Q: What chemical problem does this site on the tail assembly chaperone pose?

A: Its helices mix nonpolar side chains with charged and polar ones, next to a short strand and loops. A binder has to cover the greasy parts while compensating any polar groups it removes from water. All structures and binding effects here are computed rather than measured, and may be mistaken.

Q: The target sequence is: MTTPKRFSFLRRKKVKLDGTEVELEGYRVVDSEYVIPLIEKRNEALEIATAYQEFIGRLESGEGVSEDDAKKIKELKDRIDKLTVEVSRISYPLAQRGLKRALYRDTKEYKEAEAQGTLTEYIDSLPDVELAPYMVTEIVNIMLELGNPDIIGVSTDELDPRGTENTEKKSGTRRRSGSPSKGGSTSSA

The starting minibinder is: DYSWVIAYARRNAGRRFSALGAYVLVQIVRFLRDHHDSTDPRTRRDRRVLLRFLRRFLRALRR

A model of the two together, with the target as the first chain:
Amino acid sequence: MTTPKRFSFLRRKKVKLDGTEVELEGYRVVDSEYVIPLIEKRNEALEIATAYQEFIGRLESGEGVSEDDAKKIKELKDRIDKLTVEVSRISYPLAQRGLKRALYRDTKEYKEAEAQGTLTEYIDSLPDVELAPYMVTEIVNIMLELGNPDIIGVSTDELDPRGTENTEKKSGTRRRSGSPSKGGSTSSA
Amino acid sequence: DYSWVIAYARRNAGRRFSALGAYVLVQIVRFLRDHHDSTDPRTRRDRRVLLRFLRRFLRALRR
């Protein structure tokens, strides 16, 4: 059995975080425990963003806010706040891993842990670095971009347990878009 | 405070959209939630910047 080389094809990028230059790497396979749920929360956020874009379009066209719109906005308001907490909870440990790997990469302990296949346990054992919320966001975004520049375009069928939605008898009812609760935008004049 | 989200969208307006993280997207949605009916000219401009960014992102995702 051929043992693969212990080196990384992970892309790297030097960035300044609060005046300190660090070299971040893309996320690793083990980071999937955070990356996968983060993608799921991003997909939920995209659904909410689409609903808001539609509402804003109606407001700008002069239609005003219906009772159905008001109800939907109220429901989405609470979901957005909860989603922010959920995303932050997942993003924090991912950012910590990325930052700790960058800060310790040249140390003997890091290199020994990497050679022994225990790097993740070693990194997770280190004390957390104090990070402002915007730094967490920037670190995670860079890790995602470096790990997979087209991560947004990754098929949800491969990452989402409901990824068979397109293969279910019909692409869901494309109805998502064709079945607004109001029965089509053009039908009401 | 949404100033960093606005700055992020402006800095990244011309870049590929493969790197938008869920956290940034959630913050954009929060801005739209809070300011969808604002008449303040500066806020409307920021809203337009975020909507353009979001629209381009949604198109890229649907491919």

What does F57→Y, in the binder's third helix, do?

A: Computed binding goes up, and this mutant becomes the parent for the next comparison. The start has no reliable placement, whereas Y57 rests against target L46. The added hydroxyl may help, though that contact doesn't show how.

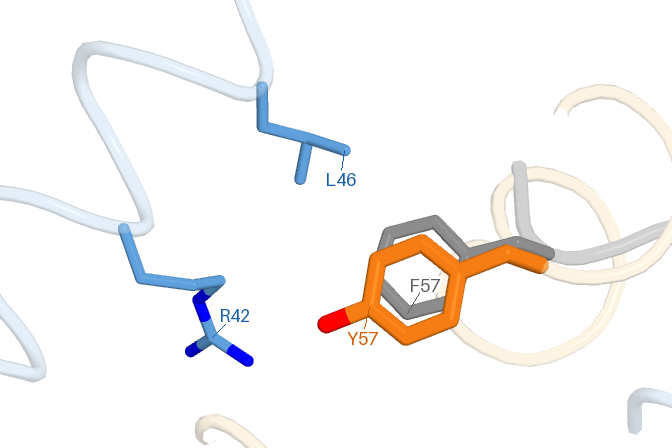
F57→Y near target R42 and L46, with the old binder overlaid on the new pose, the old side chain gray, the new orange and target residues blue. Each close-up shows one of several predicted models, with close polar atoms joined by dashes; the description keeps to bonds found in a majority of the models.

Q: And L20→R, in a binder loop?

A: It is inferior by the score. L20 only grazes target N141, yet with arginine the binder has no dependable pose, perhaps because charge is hard to accommodate here. Leucine stays.

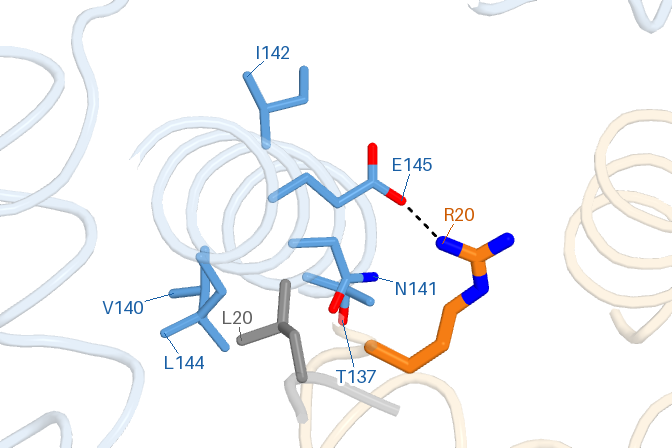
L20→R near target T137, N141, L144 and E145.

Q: What about Y23→N, in the second helix?

A: A large predicted gain, and it is carried forward. Both side chains meet target V87 and T137, but the binder shifts: its V24 reaches target N141 and its R55 hydrogen-bonds to target Q53. The smaller residue probably lets the helix seat better.

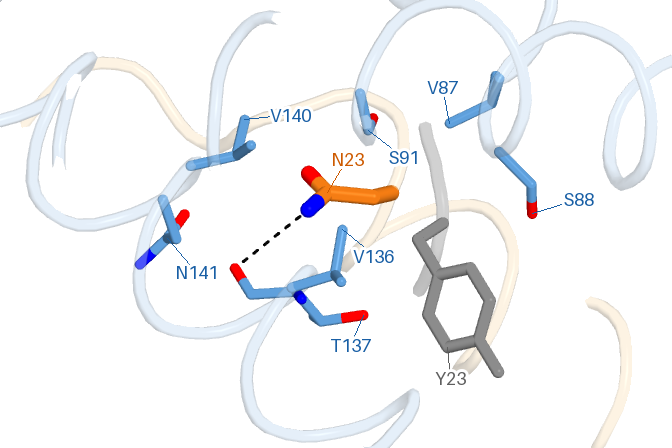
Y23→N among target V87, S91, T137 and V140.

Q: How does L20→F fare?

A: Computed binding goes down, so leucine remains. Where leucine brushes target R42 and N141, phenylalanine leans on target L144. Binder W4 and G21 lose hydrogen bonds to target E138 and N141, suggesting that the rigid ring displaces its neighbors.

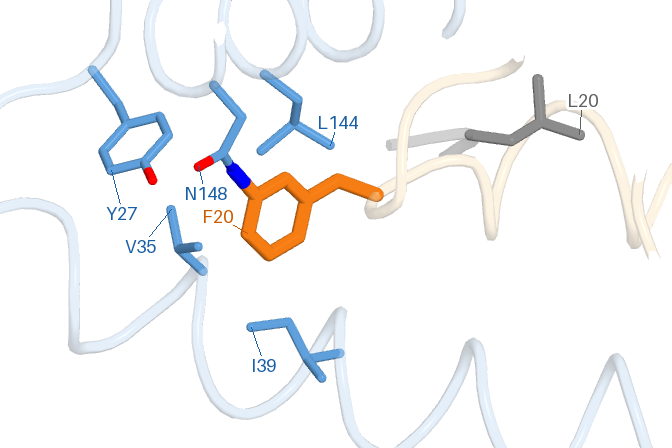
L20→F near target I39 and L144, with the old binder overlaid on the new pose.

Q: What happens with L32→V, in the second helix?

A: It is predicted to destabilize the complex greatly and is dropped. Either residue touches target I56, but binder Y8, S18 and R55 lose contacts. Valine, shorter and less suited to helices, may disturb the overall fit.

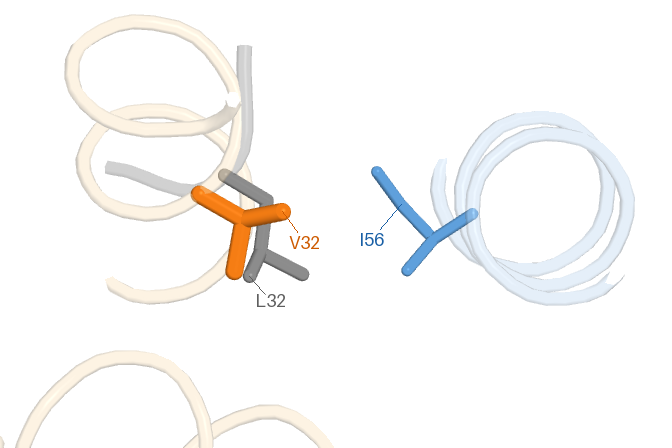
L32→V beside target I56.

Q: And R52→L, in the third helix?

A: A large predicted loss, so arginine stays. R52 forms a salt bridge with target E165, which leucine cannot, and the mutant has no reliable placement. That charge pair may help orient this parent.

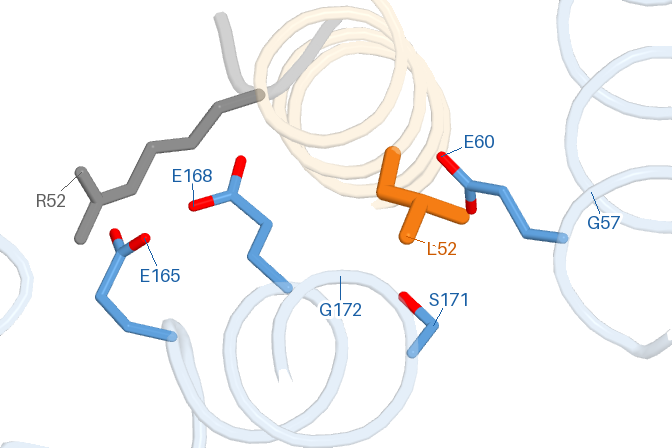
R52→L near target E60, E165 and E168, with the mutant overlaid on the parent's pose.

Q: What does W4→L do in the first helix?

A: The mutant is inferior by the score and is set aside. Tryptophan lies across target Y134, T137 and E138 and hydrogen-bonds to E138. Leucine keeps only the Y134 contact, presumably because it lacks the broad ring and its NH donor.

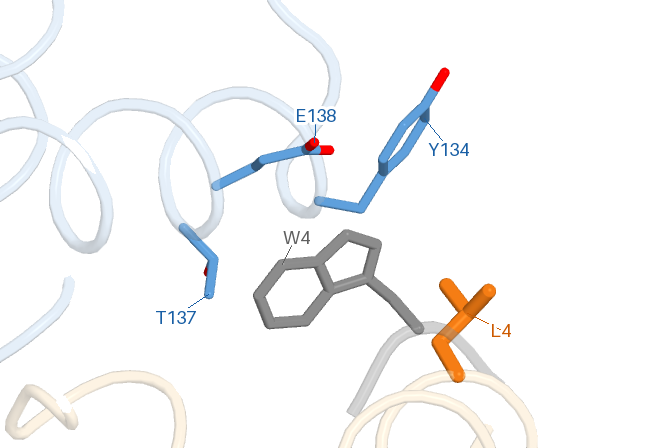
W4→L beside target Y134, T137 and E138.

Q: How about R33→L, in the second helix?

A: It is predicted to stabilize the complex and joins the parent. Arginine touches target Y52, K77 and I80, bonds to K77's backbone and pairs with D81. Leucine gives up the polar links but adds target I73 and L76 as the pose shifts. Covering this nonpolar patch seems to outweigh those losses, and the lost hydrogen bonds from binder Y8 and G21 to target N141.

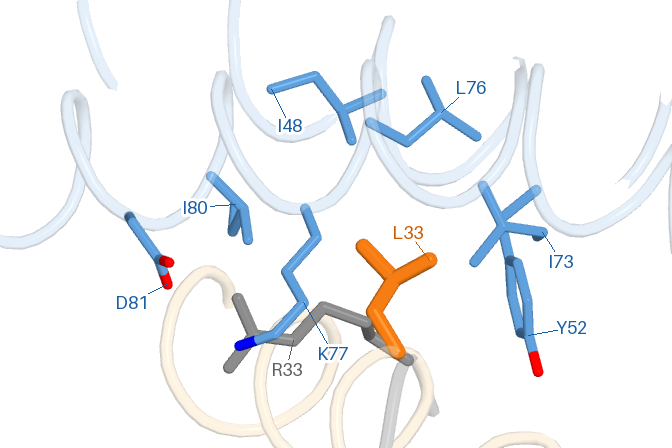
R33→L among target Y52, I73, L76, K77, I80 and D81.

Q: And R47→F, in the third helix?

A: Computed binding hardly moves, and the parent stands. A hydrogen bond to target Y52 gives way to packing against the same tyrosine, apparently an even trade.

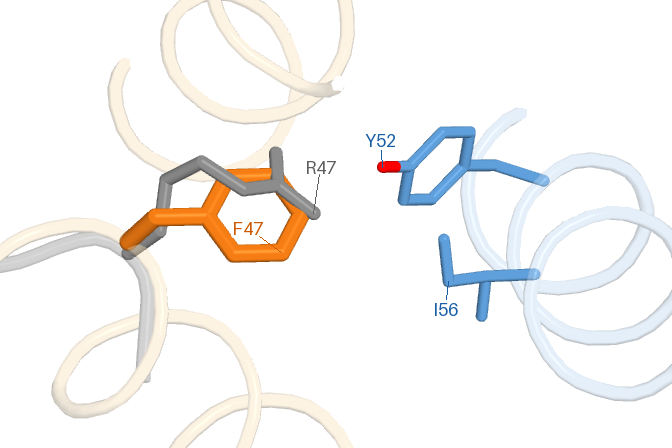
R47→F near target Y52 and I56.

Q: What of R55→L, along the same helix?

A: The two are level by the score, so arginine remains. Leucine replaces a salt bridge to target E60 with contact to target Q53. Binder R47 now pairs with E60, which may compensate.

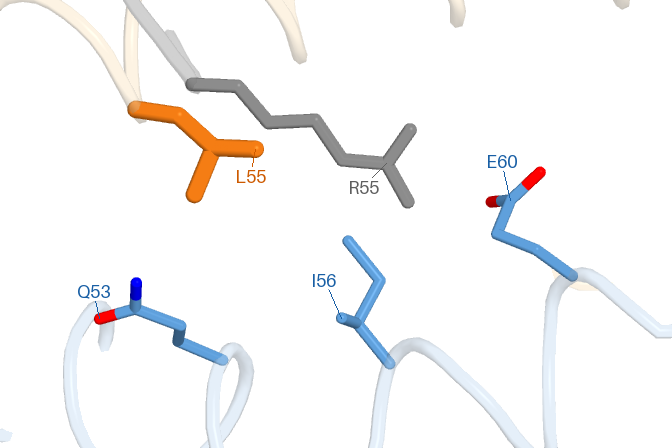
R55→L near target Q53, I56 and E60.

Q: And next door, L54→H?

A: Computed binding goes down sharply, and leucine is kept. L54 sits against target A49, while histidine only skims target Q53. The binder moves, and its W4 and L20 lose contacts. A polar ring probably suits the small nonpolar spot poorly.

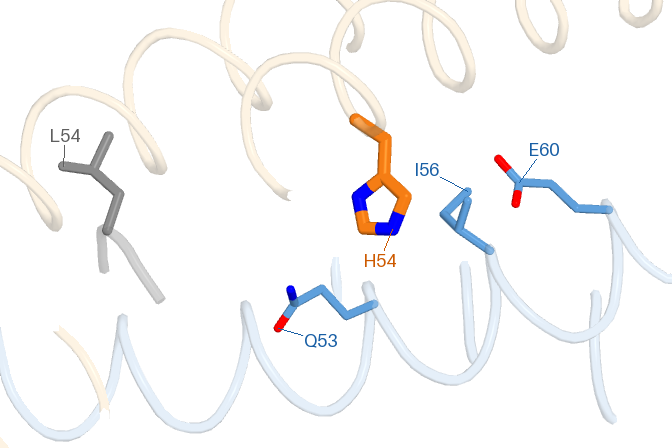
L54→H near target Q53, I56 and E60, with the old binder overlaid on the new pose.

Q: What does F17→R do in the binder's strand?

A: It is superior by the score and becomes the parent. Phenylalanine scarcely reaches target T156. Arginine pairs with target D150, hydrogen-bonds to the backbone of P149 and G153, and lies against V154, so its long, positive side chain appears well matched to these oxygens. The pose also shifts, restoring binder Y8's bond to target N141 and linking binder R15's backbone to target T156.

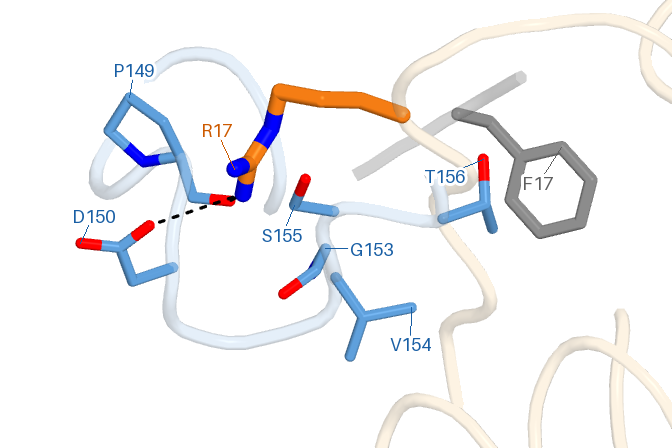
F17→R among target P149, D150, G153, V154 and T156.

Q: How does G21→V, in the loop, compare?

A: A predicted loss, so glycine stays. Its backbone hydrogen bond to target N141 is replaced by valine's packing against target N141 and L144, and binder R17, N23 and V24 lose contacts. There may be too little room for a branched side chain.

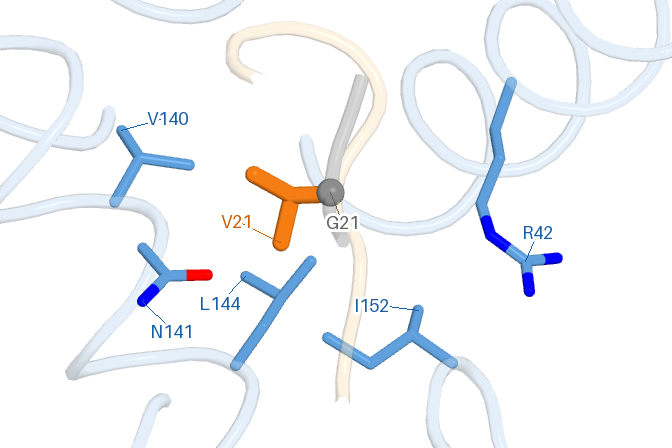
G21→V near target R42, N141 and L144.

Q: And R48→E, in the third helix?

A: Computed binding is essentially unchanged, and the mutation is not kept. Neither residue makes a lasting target contact, which probably explains why reversing the charge matters so little.

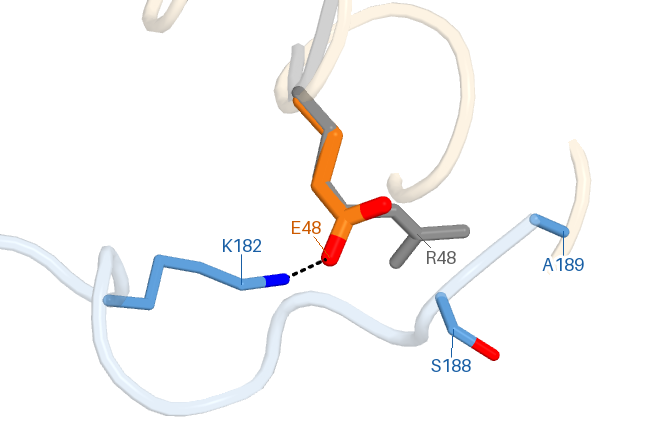
R48→E with target K182, S188 and A189.

Q: What about R59→W, farther along that helix?

A: There is no clear predicted gain or loss, and the parent stands. Arginine touches target L159 and tryptophan finds no consistent partner, so that contact seems dispensable.

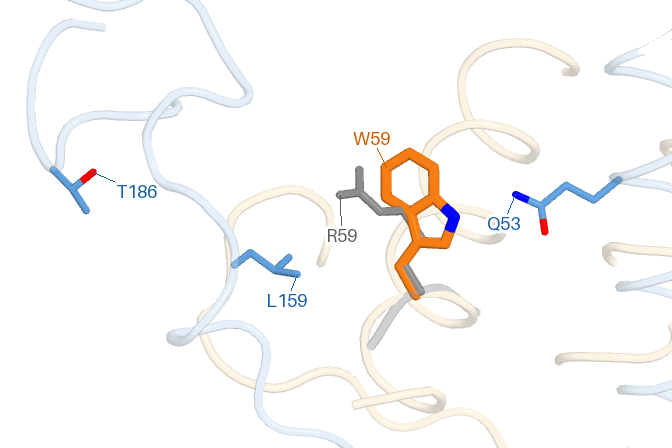
R59→W with target Q53, L159 and T186.

Q: How does Y8→T fare in the first helix?

A: It is predicted to destabilize the complex, so tyrosine remains. Y8 hydrogen-bonds to target N141, whereas threonine appears too short to reach the target. Binder W4 and R15 also lose hydrogen bonds.

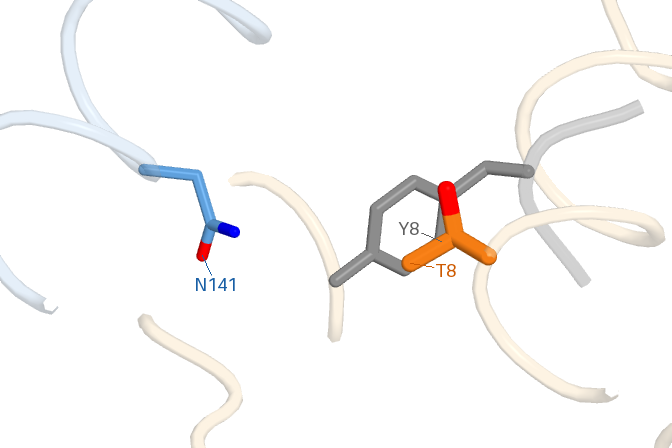
Y8→T with target N141.

Q: And L20→M, back in the loop?

A: It ties by the score, and leucine is retained. The backbone bond to target R42 survives and the one to target I152 goes, while binder H36 gains contacts. Given the arginine and phenylalanine mutants, this position seems to prefer a flexible, uncharged chain.

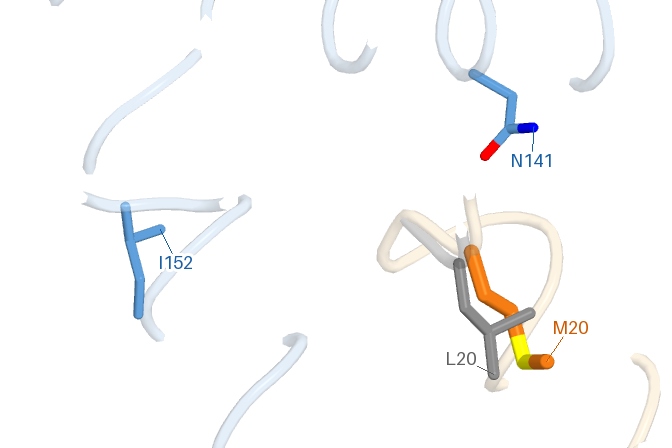
L20→M near target N141 and I152.

Q: What does L32→D do in the second helix?

A: Computed binding goes down steeply, and leucine stays. Aspartate keeps leucine's packing and backbone bond with target Y52 and even adds a hydrogen bond, but binder L33 and H36 lose contacts. The local contacts don't explain so large a drop. Like valine, aspartate favors helices less than leucine does, and partly burying its charge may cost more.

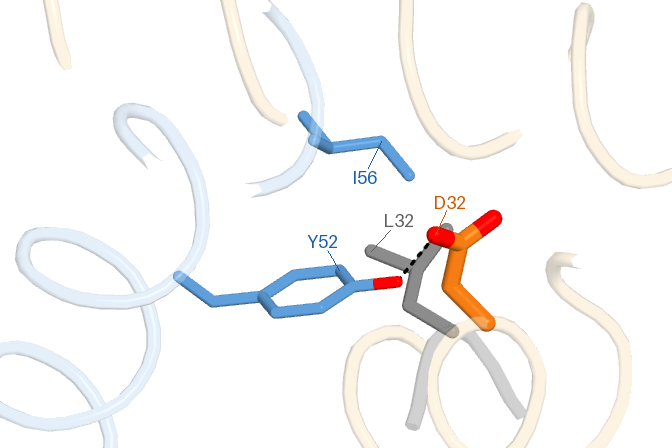
L32→D near target Y52 and I56.

Q: Which design comes out best overall?

A: The one carrying F17→R/Y23→N/R33→L/F57→Y, which is far superior to the start by the score and has a confidently modelled interface. Its sequence is: DYSWVIAYARRNAGRRRSALGANVLVQIVRFLLDHHDSTDPRTRRDRRVLLRFLRRYLRALRR

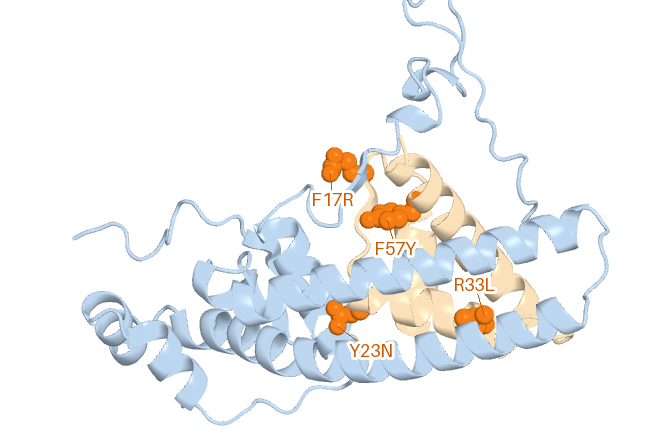
The final complex, with the target pale blue, the binder pale orange and side chains that differ from the start as orange spheres.

Q: So what does this target want from a binder?

A: The predictions favor leucines along the target's helices: binder L33 in the patch around target I73, L76 and I80, binder L32 against target Y52, and binder L54 on target A49.

Elsewhere they favor well-placed hydrogen bonding. Binder R17 engages target D150 and nearby backbone, while binder W4, Y8 and Y57 offer aromatic side chains that bond to target E138, N141 and R42, respectively. Around the binder's loop they favor a flexible nonpolar residue at 20, glycine at 21, and a compact asparagine at 23, which bonds to target S91 in the final model. Binder R52 is worth keeping, although its salt bridge is absent from that model.

Binder positions 47, 48, 55 and 59 tolerate the mutations tried. The predictions argue against bulk at 21 or 23, arginine or phenylalanine at 20, smaller residues at 4 or 8, poor helix formers at 32, and a polar ring at 54.